# An antibody interface with a bacterial sulfur carrier protein

The starting design is an antibody Fv that rests both chains against the bacterial molybdopterin biosynthesis sulfur carrier protein. All structures and binding outcomes described here are computational predictions, not experimental measurements.

Target sequence: MKITVKLFAGFRDNRFKVAEQDVPEAATVSDILTALDISGPELGVALINGRHVPPEHVLVDGETLSLFPKVGGG

Starting design: VH: EVQLVQSGAEVKKPGASVKVSCKASGYLTDYDFIHWVRQAPGQGLEWIGGILYEDGDPFYRRKFQGRVTMTADTSTSTVYMELSSLRSEDTAVYYCARSLYTPQYLDYWGQGTLVTVSS VL: DVQVTQSPSSLSASVGDRVTITCRSSESLLSYDGKYYLSWYLHKPGKAPQLLIYEASTRASGVPDRFSGSGSGTDFTLTISSLQPEDFATYYCQQMFFFPLTFGQGTKVEIK

Backbone model:
Amino acid sequence: MKITVKLFAGFRDNRFKVAEQDVPEAATVSDILTALDISGPELGVALINGRHVPPEHVLVDGETLSLFPKVGGG
Amino acid sequence: EVQLVQSGAEVKKPGASVKVSCKASGYLTDYDFIHWVRQAPGQGLEWIGGILYEDGDPFYRRKFQGRVTMTADTSTSTVYMELSSLRSEDTAVYYCARSLYTPQYLDYWGQGTLVTVSS
Amino acid sequence: DVQVTQSPSSLSASVGDRVTITCRSSESLLSYDGKYYLSWYLHKPGKAPQLLIYEASTRASGVPDRFSGSGSGTDFTLTISSLQPEDFATYYCQQMFFFPLTFGQGTKVEIK
């Protein structure tokens, strides 16, 4: 299935701003984090179509996932 | 700390557009969002949309999609909201307000801009 | 859209009274990190809204101790332990967990 991933702030460093991803059926937000080498503690907010979702959220074909790091992560 | 200073009151006719500015006196970062919230006479607060300051990436409430444009000018530390095809129902005080994505809340607010739409 | 509904719409109170305002969300505001993204604001005519409480229970910087927030899931409460003259205003709850961001309809606290 295909999803759009948007990255914000420091998550873009050595990655991308927006990219379409081919992912397995039943992939979760956590699976995307792992694939991008983003640790759970680094994540501030994950949004699907403007809604907060947990890392356990099962992705659906055509969704847009926005990932924001924690603010003040220094 | 940040202070948000908005442009002055506007009087417009139905069908016109209005552009309200929101200037930050402090430093805004790539984590800062500027939101726009309005209050019509006798009504509560209504969120219109927001913009990620450094990126200029806006997001709008569906109700306003197609009539609202939000932009940022980082060289002047100013965010703009333009509302087109004005109706009498758009008469309101318009506020800008800042948030960080984490924690998420509106901590600094502009003083408000009265926009009056009358024939 | 996720609605937040306040109760009461208005109340009359005297200086020194304990005031309680409730806010109910149509969906849980619990994030996976154990926080509730519910905020409270104070608003006076002719002035900008002022943040009082964020993450349901955290008092914003400079906000007096008489203001406290509580609640979980869908039900939240703002308490003013001893009402002061400057506290006569309209209070709004607001969720920032779901887009669009939504405000309660407001609770007007008036002098008795």
């Amino acid at each position: 299935m295909k999803i759009t991933v948007k990255l914000f702030a420091g998550f873009r460093d050595n990655r991308f701003k927006v990219a379409e991803q081919d992912v397995p059926e039943a992939a979760t937000v956590s699976d995307i984090l792992t694939a991008l080498d983003i640790s759970g503690p680094e994540l501030g907010v994950a949004l699907i179509n403007g809604r907060h979702v947990p890392p356990e959220h099962v992705l659906v074909d055509g969704e847009t996932l926005s990932l924001f790091p924690k603010v003040g992560g220094g | 700390e940040v202070q948000l200073v908005q442009s002055g009151a506007e009087v417009k006719k139905p069908g016109a557009s209005v552009k309200v500015s929101c200037k930050a006196s402090g430093y805004l970062t790539d984590y800062d969002f500027i939101h726009w919230v309005r209050q019509a006479p006798g009504q509560g607060l209504e969120w219109i949309g927001g913009i990620l300051y450094e990126d200029g990436d806006p997001f709008y409430r569906r109700k306003f999609q197609g009539r609202v444009t939000m932009t940022a000018d980082t060289s002047t530390s100013t965010v703009y909201m333009e509302l087109s095809s004005l109706r009498s129902e758009d008469t309101a005080v318009y506020y800008c307000a800042r948030s960080l994505y984490t924690p998420q809340y509106l901590d600094y607010w502009g003083q408000g801009t009265l926009v009056t739409v009358s024939s | 859209d996720v609605q937040v509904t306040q109760s009461p719409s208005s109340l009359s109170a005297s200086v020194g009274d304990r005031v309680t305002i409730t806010c109910r969300s149509s969906e849980s505001l619990l994030s996976y990190d154990g926080k509730y993204y519910l905020s409270w604001y104070l608003h006076k005519p002719g002035k900008a809204p002022q943040l009082l409480i964020y993450e349901a229970s955290t008092r914003a910087s400079g906000v007096p101790d008489r203001f406290s927030g509580s609640g979980s899931g869908t039900d939240f409460t703002l308490t003013i332990s001893s009402l002061q003259p400057e506290d006569f205003a309209t209070y709004y709850c607001q969720q920032m967990f779901f887009f669009p961001l939504t405000f309660g309809q407001g609770t007007k606290v008036e002098i008795k």

Residues are numbered sequentially along each chain, not by an antibody scheme. The heavy chain covers a hydrophobic patch formed by target Phe8, Ala9, Phe68 and Val71, and heavy Asp55 forms salt bridges with target Arg12 and Lys17. In the light chain, CDR-L3 follows the target loop from Gly50 to His52 through backbone hydrogen bonds, while CDR-L1 lies against target His52, Pro54 and Pro55.

## The target's His52 loop and the interface rim

With light Phe98 changed to Ala in CDR-L3, the binder is predicted to outperform the starting design. Alanine still touches target Arg51, so the ring appears dispensable. Light Ser31 gains a hydrogen bond to target His52, while light Met96 loses its backbone bond to that residue and heavy Phe33 loses contact with target Phe68. The smaller side chain may let the loops settle differently. This variant becomes the parent, the design on which subsequent changes are made.

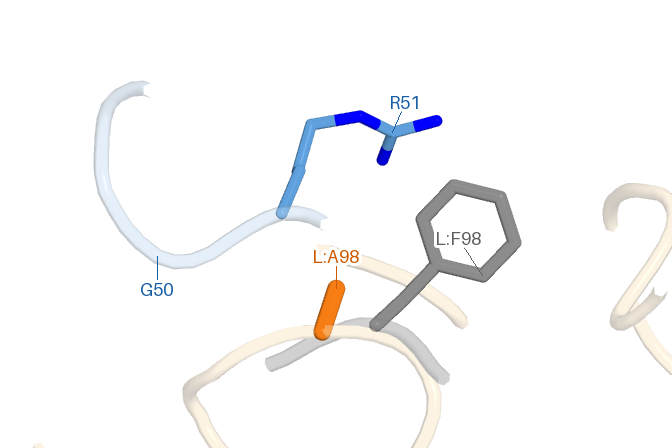
Light Phe98 to Ala beside target Gly50 and Arg51, with the old side chain gray, the new one orange and target residues blue. The close-ups each come from a single predicted structure, whose polar contacts are dashed; the text counts only contacts that most of the models share.

Heavy Glu54 to His, in CDR-H2, leaves predicted engagement about the same, and the parent stands. Neither residue makes a steady contact with the target, which probably explains why removing the negative charge matters little.

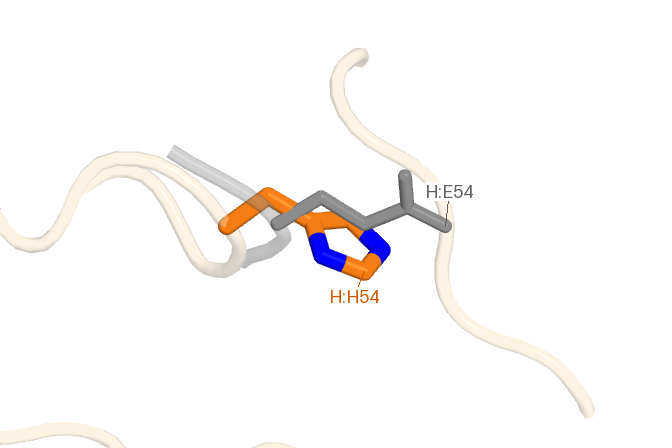
Heavy Glu54 to His, with no target residue close enough to draw.

Light Tyr37 to Asn, in CDR-L1, yields a predicted binder equivalent to the parent and is not kept. Tyrosine rests against target His52, whereas asparagine hardly reaches it, and light Tyr32 also loses contact with target Val53. Neither contact seems essential.

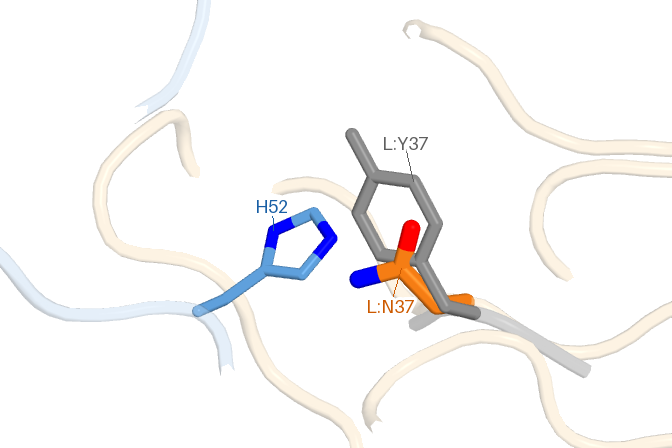
Light Tyr37 to Asn beside target His52.

For heavy Asp55 to Gly, in CDR-H2, computed affinity is maintained, and Asp55 stays. Glycine gives up the salt bridge to target Arg12, while heavy Asp57 comes against target Phe8. The new contact may compensate, or the bridge may contribute little, as is common for ion pairs exposed to water.

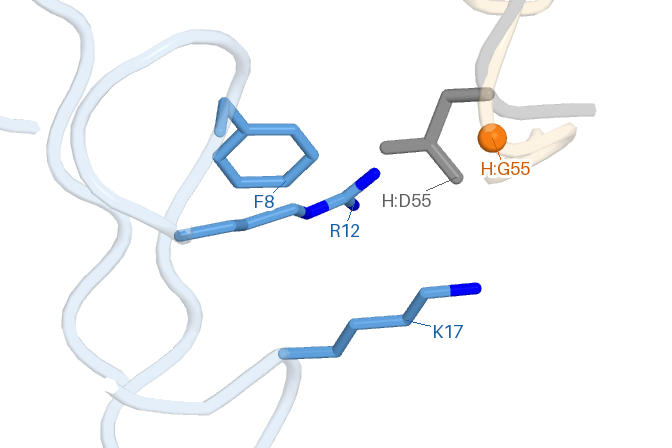
Heavy Asp55 to Gly near target Phe8, Arg12 and Lys17.

With light Thr58 to Asn, modelled association seems to hold, and the parent is retained. This CDR-L2 position has no lasting contact with the target in either form. Light Phe99 picks up a contact with target Leu47, without evident benefit.

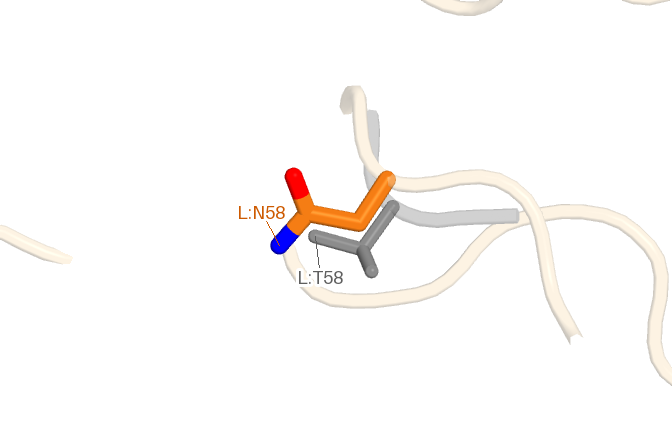
Light Thr58 to Asn, with no target residue near enough to appear.

## CDR-H3 and the contacts around target His52

The binder carrying heavy Tyr101 to Ala matches the parent in predicted binding and does not replace it. Tyrosine lies against target Phe68, Pro69 and Val71 and hydrogen bonds to the Pro69 backbone, while alanine only grazes Phe68. Heavy Tyr31 gains contact with target Pro69, which may partly explain why so large a truncation is tolerated.

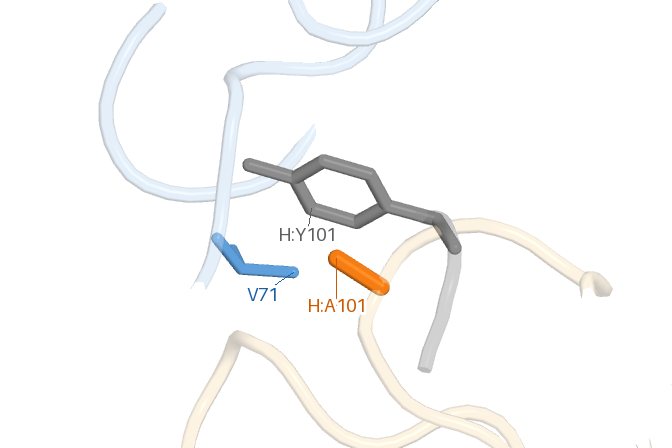
Heavy Tyr101 to Ala near target Val71, with the old binder laid onto the new pose.

Heavy Gln104 to Asn makes no appreciable difference to computed engagement and is set aside. Glutamine only brushes target His52, so little seems to be lost when the shorter amide falls out of contact.

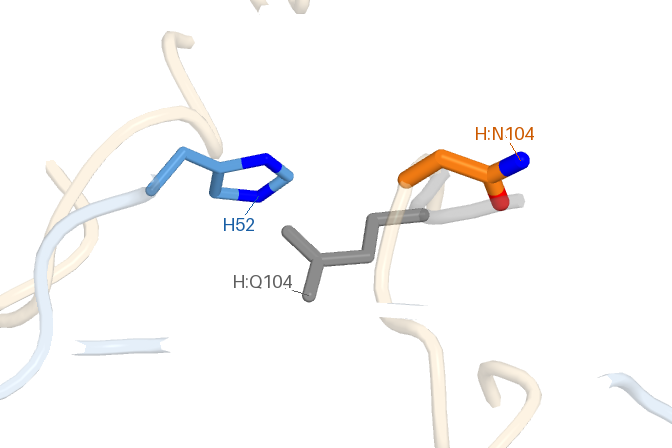
Heavy Gln104 to Asn near target His52.

Light Ser31 to Asp gives a binder predicted to equal the parent, so serine remains. Both small polar side chains touch and hydrogen bond to target His52, which plausibly makes them interchangeable. Light Tyr32 loses a hydrogen bond to the backbone of target Gly44 at no apparent cost.

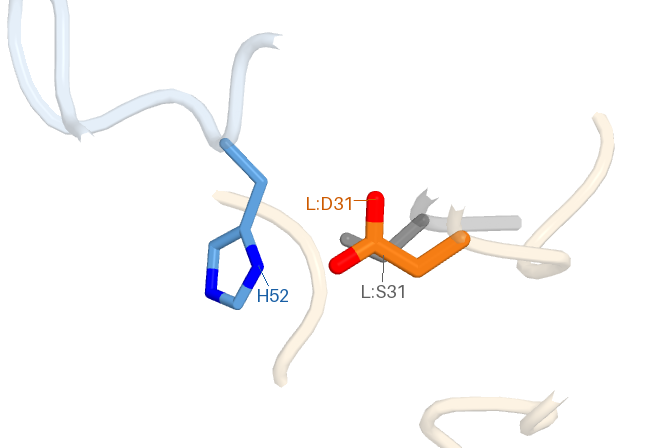
Light Ser31 to Asp beside target His52.

For light Phe97 to Ser, predicted affinity decreases, and the change is discarded. Phenylalanine lies against target Arg51 and His52, and its backbone hydrogen bonds to that of His52. Serine scarcely meets His52, the pose shifts, and the hydrogen bonds from light Ser31 to target His52 and light Tyr32 to target Gly44 disappear. The ring probably helps hold the light chain where these bonds can form.

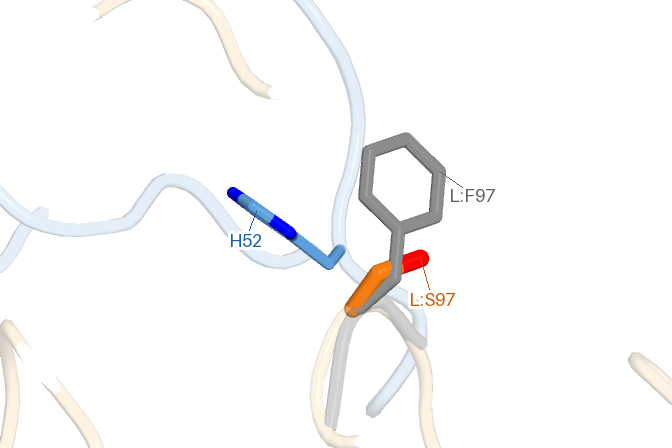
Light Phe97 to Ser near target His52, with the old binder laid onto the new pose.

## The target's aromatic patch and Arg51

With heavy Leu52 to Val, in CDR-H2, modelled association improves, and this variant becomes the parent. Both side chains contact target Phe8, and elsewhere light Tyr32 parts from target Val53. These contacts do not explain the gain.

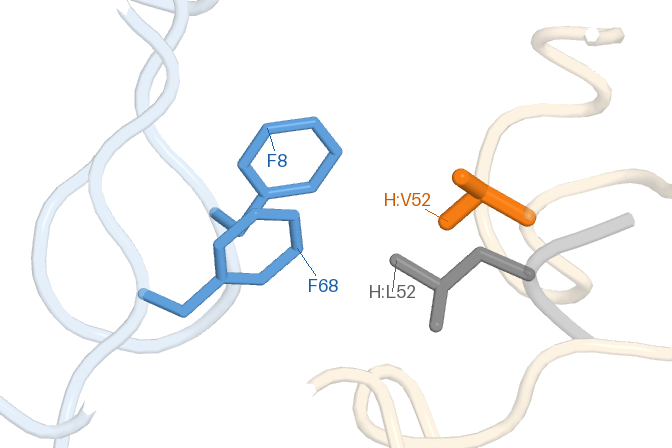
Heavy Leu52 to Val beside target Phe8 and Phe68.

Carrying heavy Tyr101 to Phe, the binder is expected to match its new parent, which is kept. Without the hydroxyl, the hydrogen bond to target Pro69 is gone. The ring stays on target Phe68 but exchanges Pro69 and Val71 for Phe8, and heavy Tyr31 again reaches target Pro69. The two arrangements appear to serve about equally well.

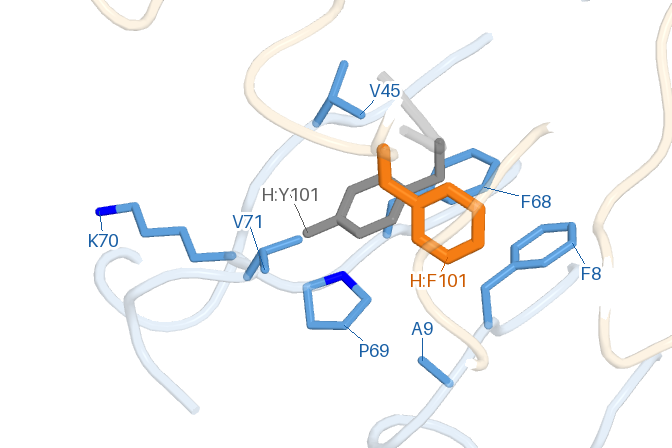
Heavy Tyr101 to Phe among target residues including Phe8, Phe68, Pro69 and Val71.

The predicted outcome of light Glu27 to Asp is essentially unchanged engagement, and glutamate stays. Either acid at this CDR-L1 position forms a salt bridge with target Arg51, whose flexible side chain can presumably accommodate a shorter partner.

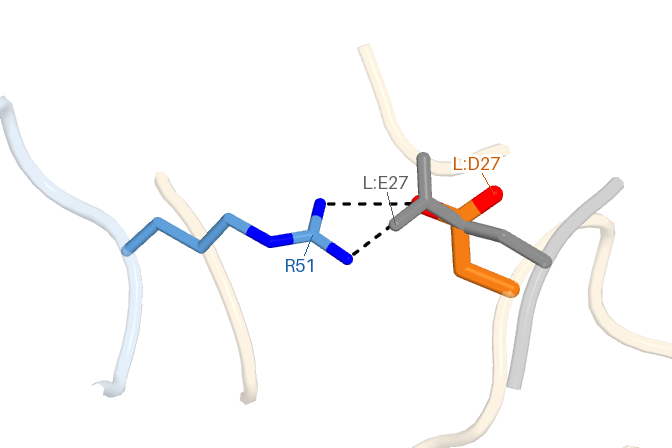
Light Glu27 to Asp beside target Arg51.

Heavy Val52 to Phe yields a binder computed to be on a par with the parent and is not adopted. The ring keeps valine's contact with target Phe8 and extends to Phe68. There appears to be room for bulk, but the added hydrophobic contact brings no clear advantage.

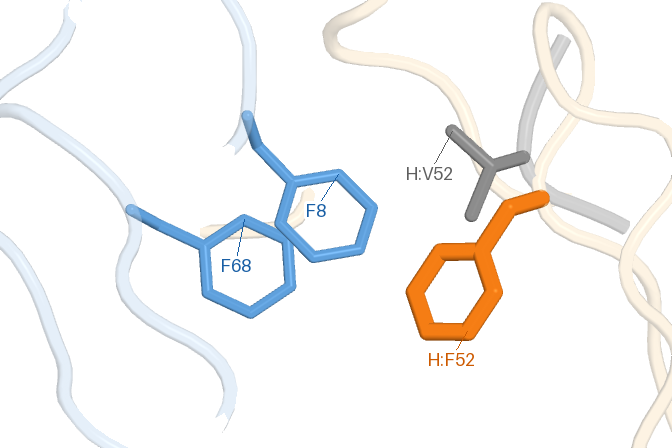
Heavy Val52 to Phe beside target Phe8 and Phe68.

## The CDR-L3 backbone pairing

The light Phe97 to Asn variant has lower predicted affinity, so Phe97 is retained. Asparagine only skims target Gly50, Arg51 and His52, and the backbone bond to His52 is lost. Light Ser31 also loses its hold on target His52, although light Tyr32 regains target Val53. As with serine, a small polar side chain seems unable to supply the ring's support.

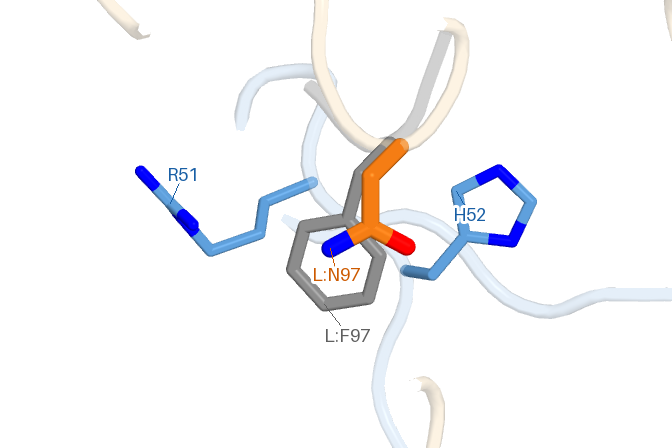
Light Phe97 to Asn beside target Arg51 and His52.

With light Phe99 to Thr, association is predicted to strengthen, and the variant becomes the parent. The backbone hydrogen bond with target Gly50 survives, while the ring's contact with Gly50 goes, as does that between heavy Asp30 and target Ala9. The backbone therefore seems to be what matters here. Threonine's preference for extended conformations may help, but no new contact accounts for the improvement.

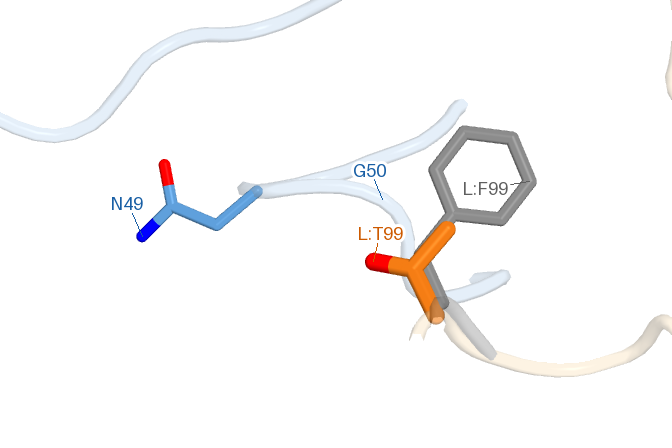
Light Phe99 to Thr beside target Asn49 and Gly50.

## The heavy chain over target Phe68 and Phe8

The binder carrying heavy Tyr101 to Val underperforms the parent in predicted binding and is dropped. Valine keeps contact with target Phe68 but loses Pro69, Val71 and the hydrogen bond, while heavy Asp30 returns to target Ala9. Lost contacts alone are a poor explanation, since alanine is tolerated here. Valine's branching next to the backbone may suit CDR-H3 badly, though the two changes are made on different parents.

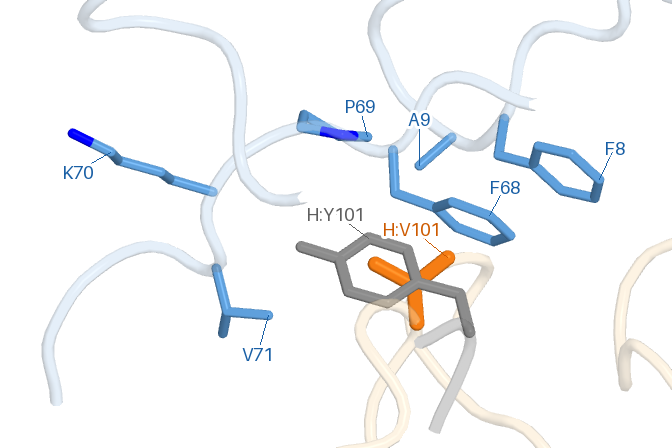
Heavy Tyr101 to Val among target residues including Phe68, Pro69 and Val71.

The outcome of heavy Val52 to His is an improvement in predicted engagement, and the change is kept. Histidine, like valine, sits against target Phe8, and heavy Thr102 loses contact with target Val45. A compact polar ring may suit this site, but aromaticity alone cannot be the reason, because phenylalanine brings no gain. The contacts leave the cause unresolved.

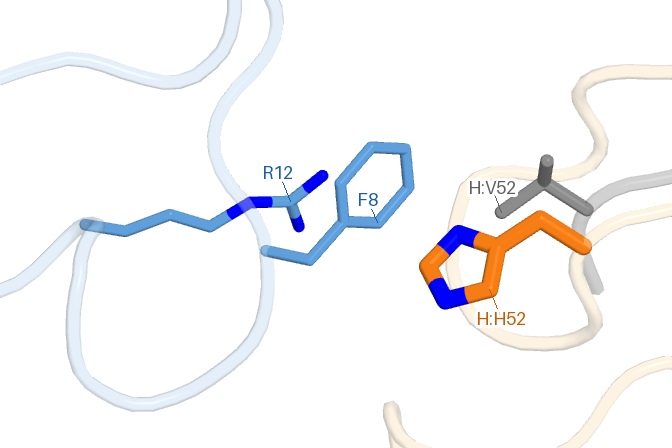
Heavy Val52 to His near target Phe8 and Arg12.

## The whole interface

The best design combines light Phe98 to Ala, light Phe99 to Thr and heavy Leu52 to His, the last reached by way of valine. It is predicted to bind far better than the starting design, and its interface is modelled with confidence.

Final design: VH: EVQLVQSGAEVKKPGASVKVSCKASGYLTDYDFIHWVRQAPGQGLEWIGGIHYEDGDPFYRRKFQGRVTMTADTSTSTVYMELSSLRSEDTAVYYCARSLYTPQYLDYWGQGTLVTVSS VL: DVQVTQSPSSLSASVGDRVTITCRSSESLLSYDGKYYLSWYLHKPGKAPQLLIYEASTRASGVPDRFSGSGSGTDFTLTISSLQPEDFATYYCQQMFATPLTFGQGTKVEIK

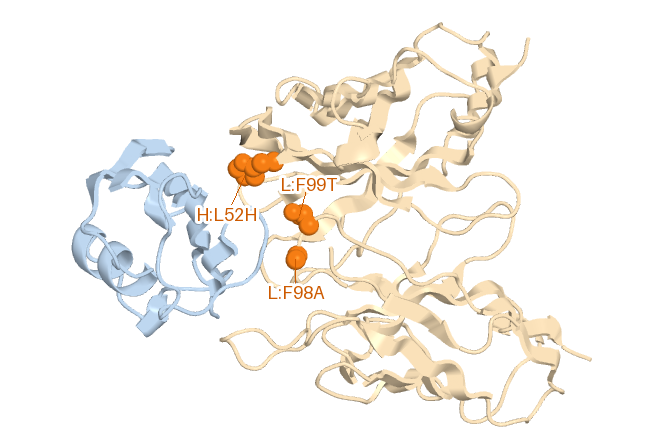
The final complex, with the target pale blue, the binder pale orange and side chains that differ from the start as orange spheres.

The predictions favor a binder whose CDR-L3 backbone pairs with target Gly50 and His52, supported by phenylalanine at light 97. The neighbouring positions do better without their rings, with alanine at light 98 and threonine at light 99. Around them, serine or aspartate at light 31 can hydrogen bond to target His52, and either acid at light 27 can pair with target Arg51.

Over the target's Phe8 and Phe68 patch, the predictions prefer histidine at heavy 52, followed by valine or phenylalanine, with leucine behind. Heavy 101 accepts tyrosine, phenylalanine or alanine. Heavy Asp55 and Asp57 form salt bridges with target Arg12 and Lys6 respectively, although the former appears dispensable, and the changes at positions out of contact offer no gain. The choices to avoid are valine at heavy 101 and small polar residues at light 97.